# Substitutions in a nanobody against Ignisphaera lipoate-protein ligase

The target was lipoate-protein ligase from Ignisphaera, possibly a single domain of it: MAIQLERTIRARGGKTVTIYMKISNCRILDIAITGDFFSYPEDAIERLERALALCASIACIELAIDTISRSAHLLGVEWEELKQYLVDMFRLGCQ

The starting nanobody, numbered sequentially along its chain, was: QVQLVESGGGVVQAGGSLRLSCAASGSLSNVKAMAWYRQAPGNVRRLVAAIRLRFGGTNYEDSVRGRFTISRDNAENTVSLQMNSLKPEDTAIYYCNVAKGSSLSAGGADSWGQGTQVTVSS

In silico complex, binder last:
Amino acid sequence: MAIQLERTIRARGGKTVTIYMKISNCRILDIAITGDFFSYPEDAIERLERALALCASIACIELAIDTISRSAHLLGVEWEELKQYLVDMFRLGCQ
Amino acid sequence: QVQLVESGGGVVQAGGSLRLSCAASGSLSNVKAMAWYRQAPGNVRRLVAAIRLRFGGTNYEDSVRGRFTISRDNAENTVSLQMNSLKPEDTAIYYCNVAKGSSLSAGGADSWGQGTQVTVSS
Repeated sequence: MAIQLERTIRARGGKTVTIYMKISNCRILDIAITGDFFSYPEDAIERLERALALCASIACIELAIDTISRSAHLLGVEWEELKQYLVDMFRLGCQ
Repeated sequence: QVQLVESGGGVVQAGGSLRLSCAASGSLSNVKAMAWYRQAPGNVRRLVAAIRLRFGGTNYEDSVRGRFTISRDNAENTVSLQMNSLKPEDTAIYYCNVAKGSSLSAGGADSWGQGTQVTVSS
């Protein structure tokens, strides 16, 4: 049975980020990240979502973040904050 | 292409209420959220509230949280903004738009509607 998690984060930069994560058997089946931050290029988070949608480990999540953050800039949210929240949610759903 | 029409604005005393409505026409298949934005004189347009179409969650600007409620009527492709406990600083032109990307602040439509004026007198 899949577990659906949603968390709303007040980032250190003052923006709000909402993360939805659907997990089954320690595999991310669906993910959505939205918020009032800005992203440059605009599709960076969509690319991250696609990279995360098949992850079955913390290492996969960290690699996805590290890969996208090399070519993208966020305003209002730090990449390390986002990484930590995604890892925490994955751990919770993978229990 | 999505077309959006805002309505429901007006003049109201501080502490009063208004309900804005946004009618969407066109396909929403690539839309992640519907949202309200506002622009006060001399300021940039800012996100006020958003409602996600697939997962149902909402997002609010800090200054309106607890006072404004965004809701969606799926049957009529409409989004409403119930504005309670209005303050003079809520005075602005309110626009409805869709968000196709993860950053709700940018808006996503190729064009903005005419907006609906909300004026809150003290």

Every structure here was modelled, and every verdict came from predicted interface scores rather than measured affinities.

## Step 1: F55->Y

The CDR2 substitution F55->Y left computed binding about the same. F55 lay against the target's strand residues Y20 and A32. Tyrosine kept those contacts and added a hydrogen bond to the target's D30, perhaps one that did little more than replace a bond to water. The starting sequence remained the best design so far.

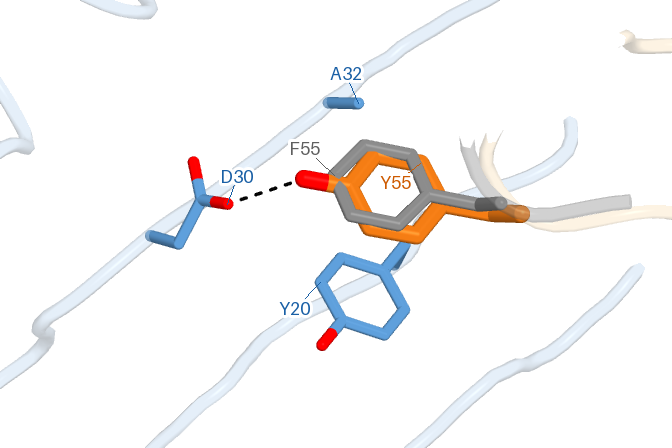
F55->Y is shown with target residues Y20, D30 and A32, with the old side chain gray, the new one orange and the target's residues blue. These views use one predicted model apiece and draw its polar contacts as dashes; the discussion ignores those that don't recur across predictions.

## Step 2: K32->P and S103->K

Combining K32->P in CDR1 with S103->K in CDR3 was predicted to weaken binding greatly. K32 had formed salt bridges with E46 and E49 on a target helix, while S103 touched the target's F37 and hydrogen-bonded to its backbone. The variant could not be placed reliably on the target. Proline removed a complementary charge and lysine added length at a close contact, so either could have been responsible. Both were discarded.

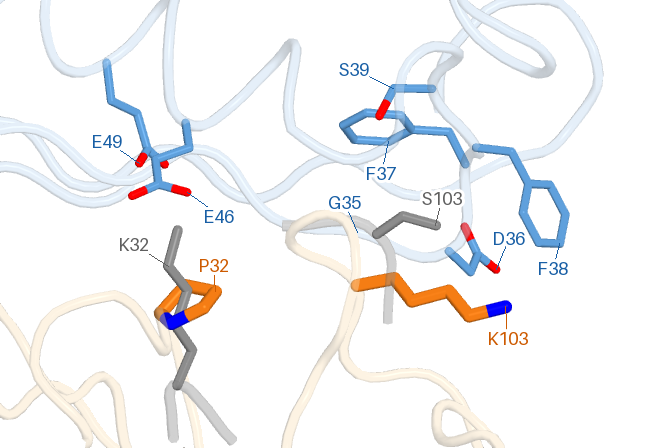
K32->P and S103->K are shown with target residues including F37, E46 and E49.

## Step 3: F55->Y and L104->V

With F55->Y and the CDR3 substitution L104->V together, computed binding went down. L104 had rested against the target's T34 and G35, its backbone hydrogen-bonded to that of G35. The variant gave no dependable model of the complex. Since F55->Y alone had been neutral, suspicion fell on valine, which is shorter than leucine and branches closer to the backbone. Neither was kept.

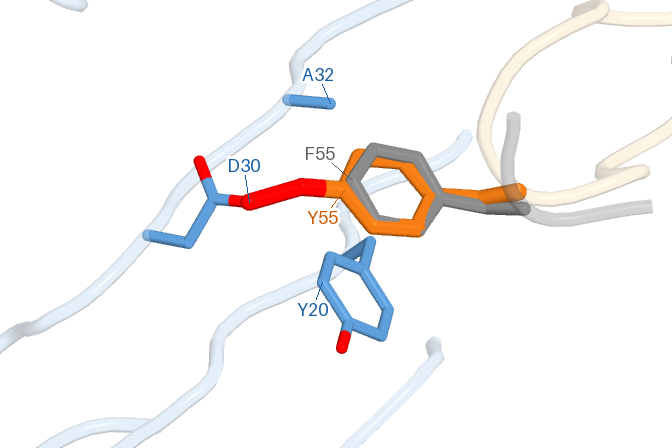
F55->Y is shown beside target residues Y20, D30 and A32.

## Step 4: K32->R

By the score, K32->R made no real difference. Lysine had paired with both E46 and E49 of the target, whereas arginine paired only with E49. The binder's S102 also lost its hydrogen bonds to the target's I33 and E49, and L104 lost touch with the target's T34. Keeping a positive charge by the acidic helix may have mattered more than these details. Lysine stayed.

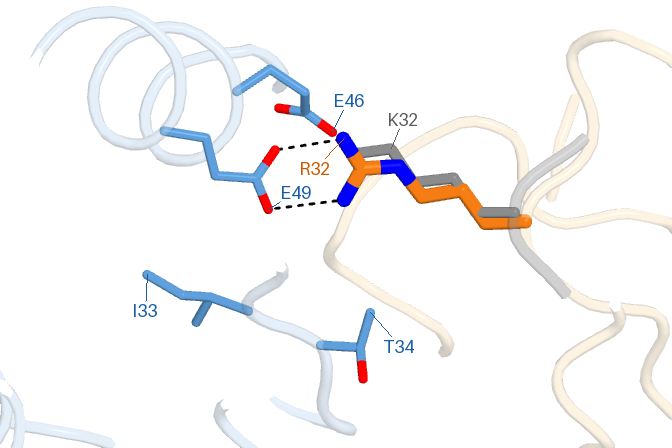
K32->R is shown with target residues I33, T34, E46 and E49.

## Step 5: S102->R and L104->N

The CDR3 pair S102->R and L104->N was far inferior by the score. S102 had been tucked between a target strand and helix, touching I45 and hydrogen-bonding to I33, G35, E46 and E49. No trustworthy binding arrangement emerged for the variant. Arginine was probably too large for that space, though swapping the nonpolar L104 for asparagine could also have hurt. The pair was dropped.

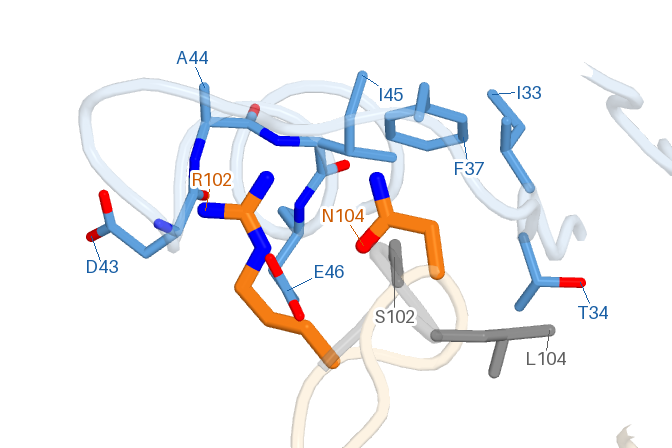
S102->R and L104->N are shown with the variant laid onto the earlier design's pose, near target residues including I33, T34, I45 and E46.

## Step 6: R52->K and S105->R

Computed binding fell sharply with R52->K in CDR2 and S105->R in CDR3. R52 had made a salt bridge with the target's E6, touched T18 and T34, and hydrogen-bonded to T34. S105 had sat against the target's D36 and F38, bonding to the D36 backbone. The variant's position on the target was uncertain. Lysine preserved the charge at 52, making the long, charged arginine at 105 a plausible but unproven cause. Neither was retained.

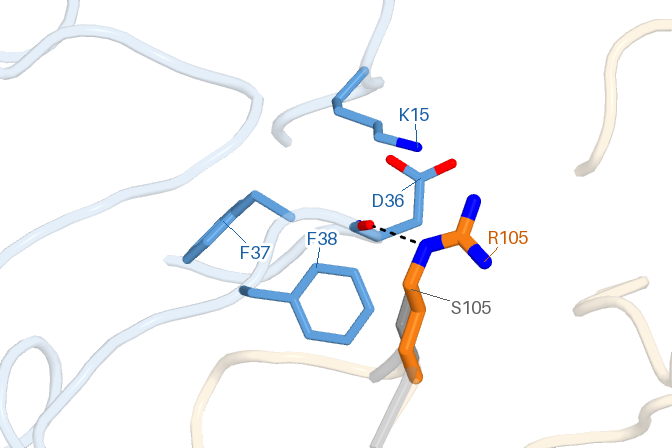
S105->R is shown with target residues K15, D36, F37 and F38.

## Step 7: S102->A and S103->N

Together, S102->A and S103->N left predicted binding essentially unchanged. Alanine gave up serine's hydrogen bonds to the target's I33 and E49, but kept the backbone bonds to G35 and E46 and touched F37 and I45. Asparagine preserved the bond to the target's F37 backbone and leaned against D36.

Elsewhere, the binder's K32 picked up the bond to the target's I33, while R52, L104 and S105 each lost some contact. The hydroxyl at 102 thus appeared dispensable, but the pair was not adopted.

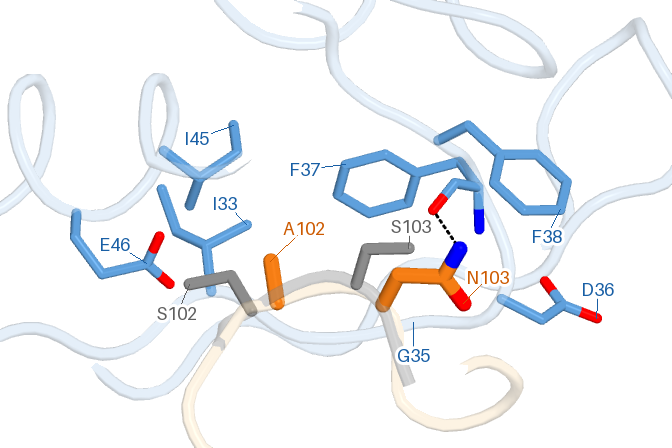
S102->A and S103->N are shown with target residues including G35, D36, F37, I45 and E46.

## Step 8: G57->L and S105->R

G57->L in CDR2, combined with S105->R, was predicted to weaken binding severely. G57 had only grazed the target's E6, and S105 had adjoined the target's D36 and F38. The complex could not be modelled with confidence. This second large loss involving R105 added to the case against it, although replacing a flexible glycine might have disturbed CDR2 as well. The starting design was retained.

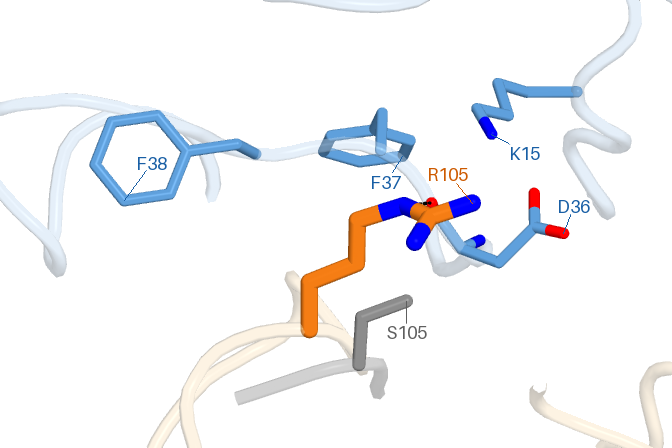
S105->R is shown near target residues K15, D36, F37 and F38.

## Step 9: S102->Q

On its own, S102->Q sent computed binding far down. Serine had fitted closely among the target's I33, G35, I45, E46 and E49, and with glutamine no reliable pose was found. Glutamine can hydrogen-bond and alanine's side chain cannot, yet alanine had been tolerated. Size therefore seemed to matter more here than polarity. The substitution was rejected.

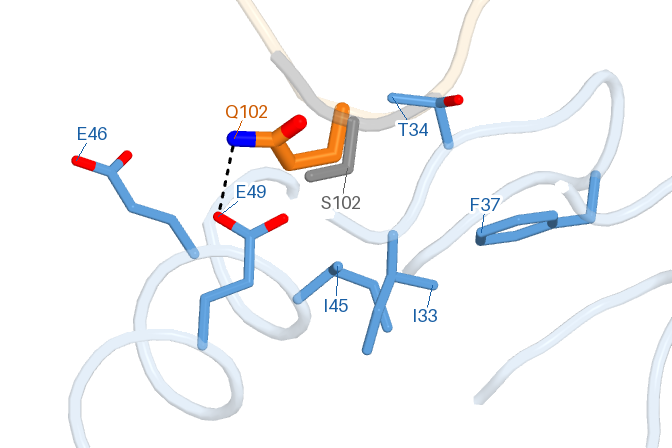
S102->Q is shown with target residues I33, T34, F37, I45, E46 and E49.

## Step 10: K32->M

The single substitution K32->M proved far inferior by the score. Methionine approximates lysine's shape but cannot form its salt bridges with the target's E46 and E49, and the variant had no convincing placement. Given that arginine had been tolerated, the likeliest reading was that position 32 needed a positive charge. K32 was kept.

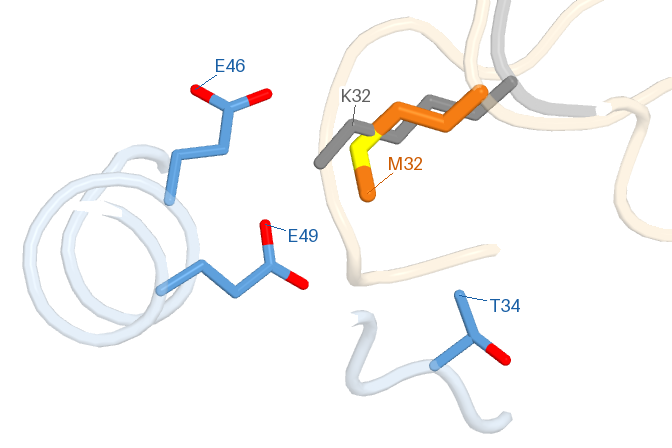
K32->M is shown with target residues T34, E46 and E49.

## Step 11: G101->Y and S102->A

The CDR3 substitutions G101->Y and S102->A were predicted to strengthen binding. Glycine had only brushed the target's E46, whereas tyrosine spread across E42, D43 and E46, where a target loop met the helix. Alanine touched the target's T34 and I45 and preserved the backbone bonds to G35 and E46. The binder's K32 and S103 also gained contact with the target's E46 and F38, respectively.

Covering more surface from position 101 was a plausible source of the gain, though neither substitution was tested alone. This became the best design so far.

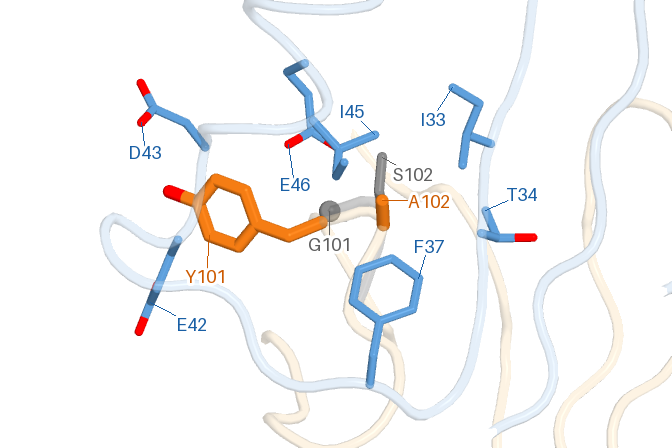
G101->Y and S102->A are shown with target residues including T34, E42, D43, I45 and E46.

## Step 12: A102->M

Computed binding dropped steeply with A102->M. Alanine had nestled against the target's T34 and I45, while the methionine variant could not be docked with any certainty. Charged, polar and nonpolar long side chains had now all accompanied large losses here. That suggested a lack of room where the binder's backbone approached the target's G35 and E46. Alanine stayed.

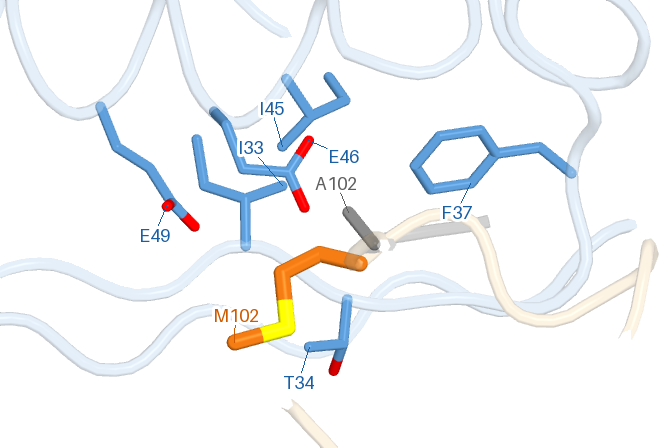
A102->M is shown with target residues I33, T34, F37, I45, E46 and E49.

## Step 13: R52->I and S105->H

The variant with R52->I and S105->H was superior by the score. Isoleucine still touched the target's T34 but gave up arginine's hydrogen bond to it and the salt bridge with E6. Histidine kept serine's bond to the target's D36 backbone and its contact with F38, and also lay against D36.

The binder's R54 gained a bond to the target's I31 backbone and F55 reached the target's E6, while A102 and S103 lost some packing. Credit could not be divided, but the E6 salt bridge was evidently dispensable in this combination. Both substitutions were carried forward.

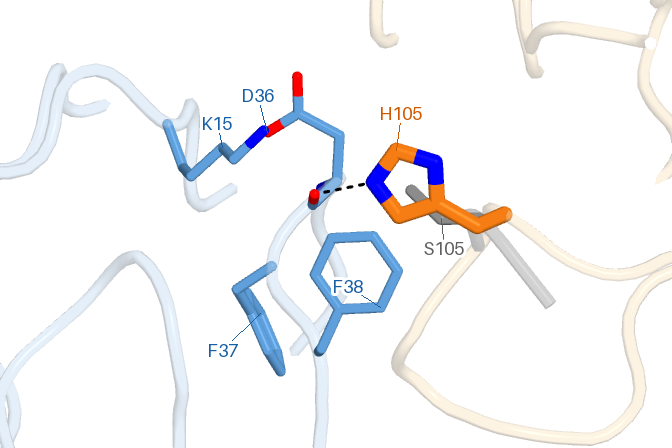
S105->H is shown with target residues K15, D36, F37 and F38.

## Step 14: I52->F and A102->G

Introducing I52->F with A102->G lowered computed binding. Phenylalanine touched the target's T34 just as isoleucine had. Glycine kept the backbone bonds to the target's G35 and E46 but lost alanine's contact with I45. New contacts from the binder's K32, L47 and F55 apparently did not compensate. Removing the methyl group may have left a gap and loosened CDR3, though the larger ring at 52 could also have contributed. Neither was adopted.

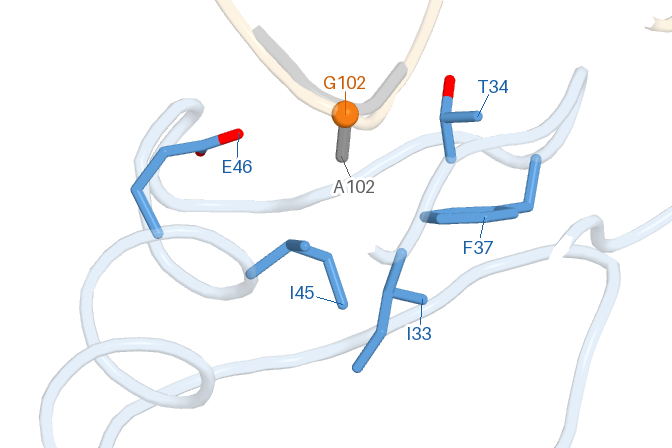
A102->G is shown with target residues I33, T34, F37, I45 and E46.

## Step 15: K32->Y and R54->P

A large predicted weakening of binding followed K32->Y in CDR1 and R54->P in CDR2. K32 had paired with the target's E46 and E49, while R54 had formed a salt bridge with the target's D30 and a hydrogen bond to the I31 backbone. The variant yielded no credible complex. Both substitutions removed positive charges facing acidic residues, but losing the charge at 32 had been enough in step 10, so the cost of P54 remained unknown. The pair was discarded.

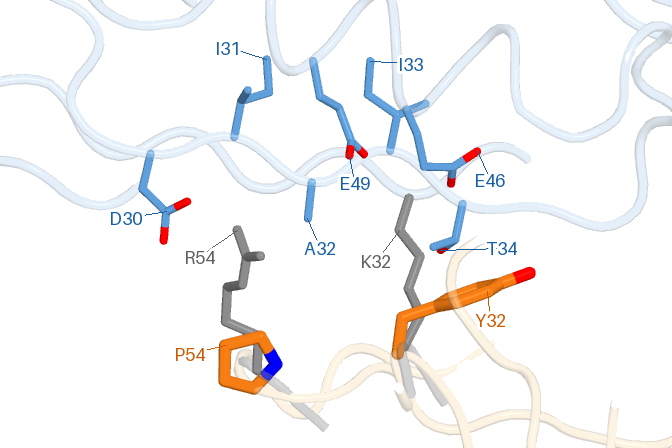
K32->Y and R54->P are shown with the variant laid onto the earlier design's pose, near target residues including D30, I31, E46 and E49.

## Step 16: S103->N

With S103->N alone, computed binding went up. Asparagine kept serine's hydrogen bond to the target's F37 backbone and added contact with D36. The binder's K32 gained a bond to the target's I33 backbone, R54 formed a salt bridge with the target's E49, and I52 shifted from the target's T34 to Y20. The binder's F55 lost contact with the target's E6, and framework residue D62 lost its salt bridge with the target's R10.

The gain may therefore have reflected a wider resettling of the interface. The same substitution had been part of a neutral pair in step 7, suggesting that context mattered. N103 joined the best design so far.

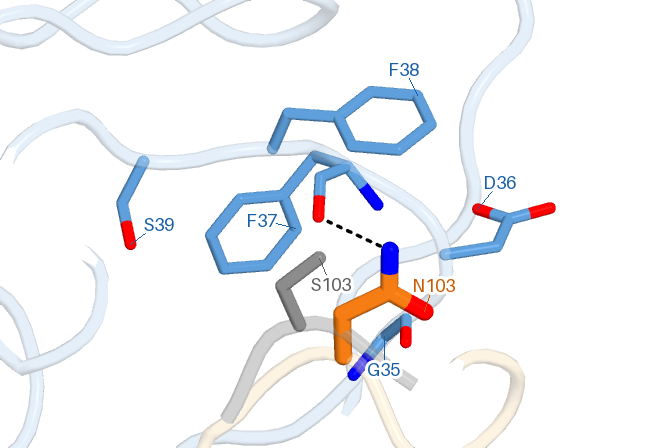
S103->N is shown with target residues G35, D36, F37, F38 and S39.

## Step 17: A109->E

A109->E in CDR3 had little effect on predicted binding. Neither alanine nor glutamate made lasting contact with the target, so the added negative charge was probably too far from the acidic binding site to matter. Alanine was retained.

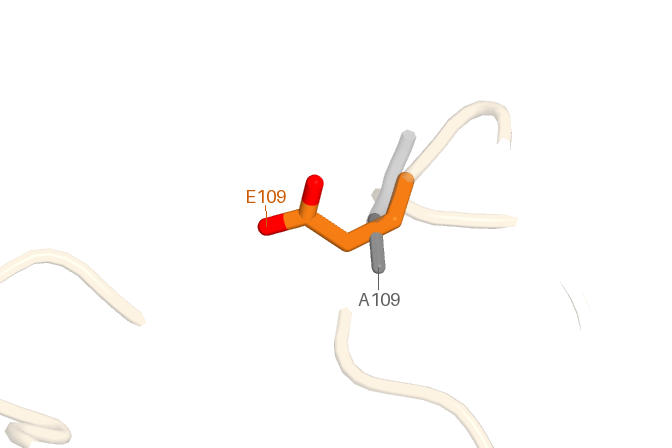
A109->E is shown, with no target residue close enough to be drawn.

## Step 18: A99->I and D110->G

The CDR3 pair A99->I and D110->G was predicted to strengthen binding. Neither position touched the target consistently, before or after, so direct contacts did not explain the gain. A change in the loop's shape or flexibility was possible, but unconfirmed. Both substitutions entered the best design so far.

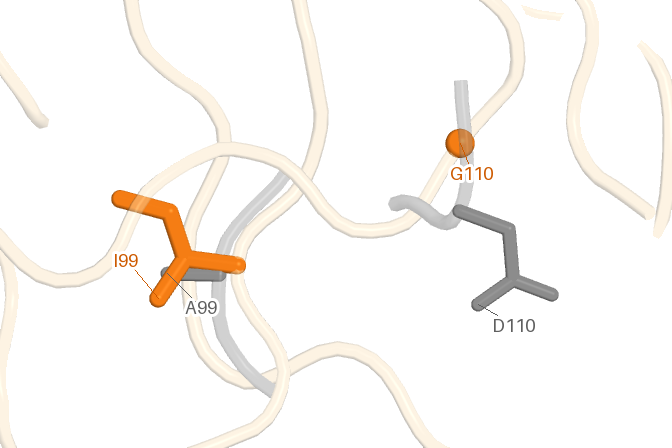
A99->I and D110->G are shown, with no target residue near enough to be drawn.

## Step 19: Y101->R

The Y101->R variant was roughly level by the score. Tyrosine had covered the target's E42, D43 and E46. Arginine lost E42, still touched D43 and E46, and formed a salt bridge with E46. The new charge pairing may have offset the lost coverage. Tyrosine was kept.

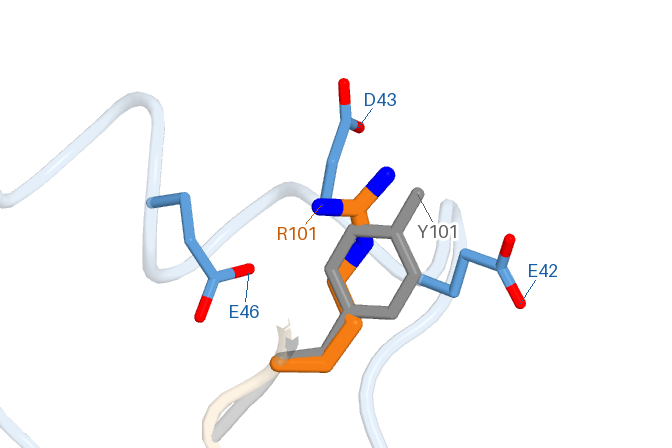
Y101->R is shown with target residues E42, D43 and E46.

## The final design

The overall best was the design from step 18, which was far superior to the start by the score and had a confidently predicted interface. It carried R52->I, A99->I, G101->Y, S102->A, S103->N, S105->H and D110->G.

Its sequence was: QVQLVESGGGVVQAGGSLRLSCAASGSLSNVKAMAWYRQAPGNVRRLVAAIILRFGGTNYEDSVRGRFTISRDNAENTVSLQMNSLKPEDTAIYYCNVIKYANLHAGGAGSWGQGTQVTVSS

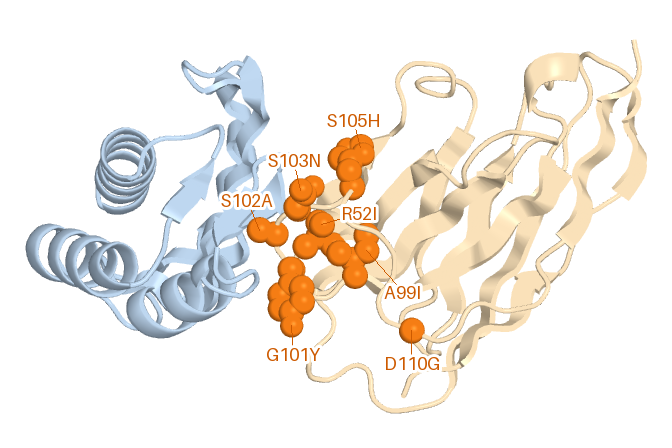
The whole final complex is shown with the target pale blue, the binder pale orange and the side chains that differ from the start as orange spheres.

## What the predictions favored for this target

The predictions favored positive charges facing the target's acidic residues. Binder position 32 needed lysine or arginine opposite the helix bearing E46 and E49, and every variant without that charge fared much worse. The binder's R54 paired with the target's D30 and E49, although it was never changed alone. Beside it, an aromatic residue at 55 covered the target's strands around Y20 and A32, and isoleucine served at 52.

In CDR3, the models favored a close fit, with the backbones of binder residues 102 and 104 bonded to the target's G35. Position 102 called for alanine or serine against the target's I45, whereas 101 had room for tyrosine or arginine over the target's D43 and E46. Asparagine at 103, leucine at 104 and histidine at 105 suited the target's stretch from T34 to F37. I99 and G110 helped as a pair without any steady contact.

The clearest things to avoid were a neutral residue at 32 and a long side chain at 102. Proline at 54, glycine at 102, lysine at 103, valine or asparagine at 104 and arginine at 105 were also disfavored, though only in combinations. Positive charge was thus no general remedy for this acidic site: the predictions supported it where it had both a partner and room to fit.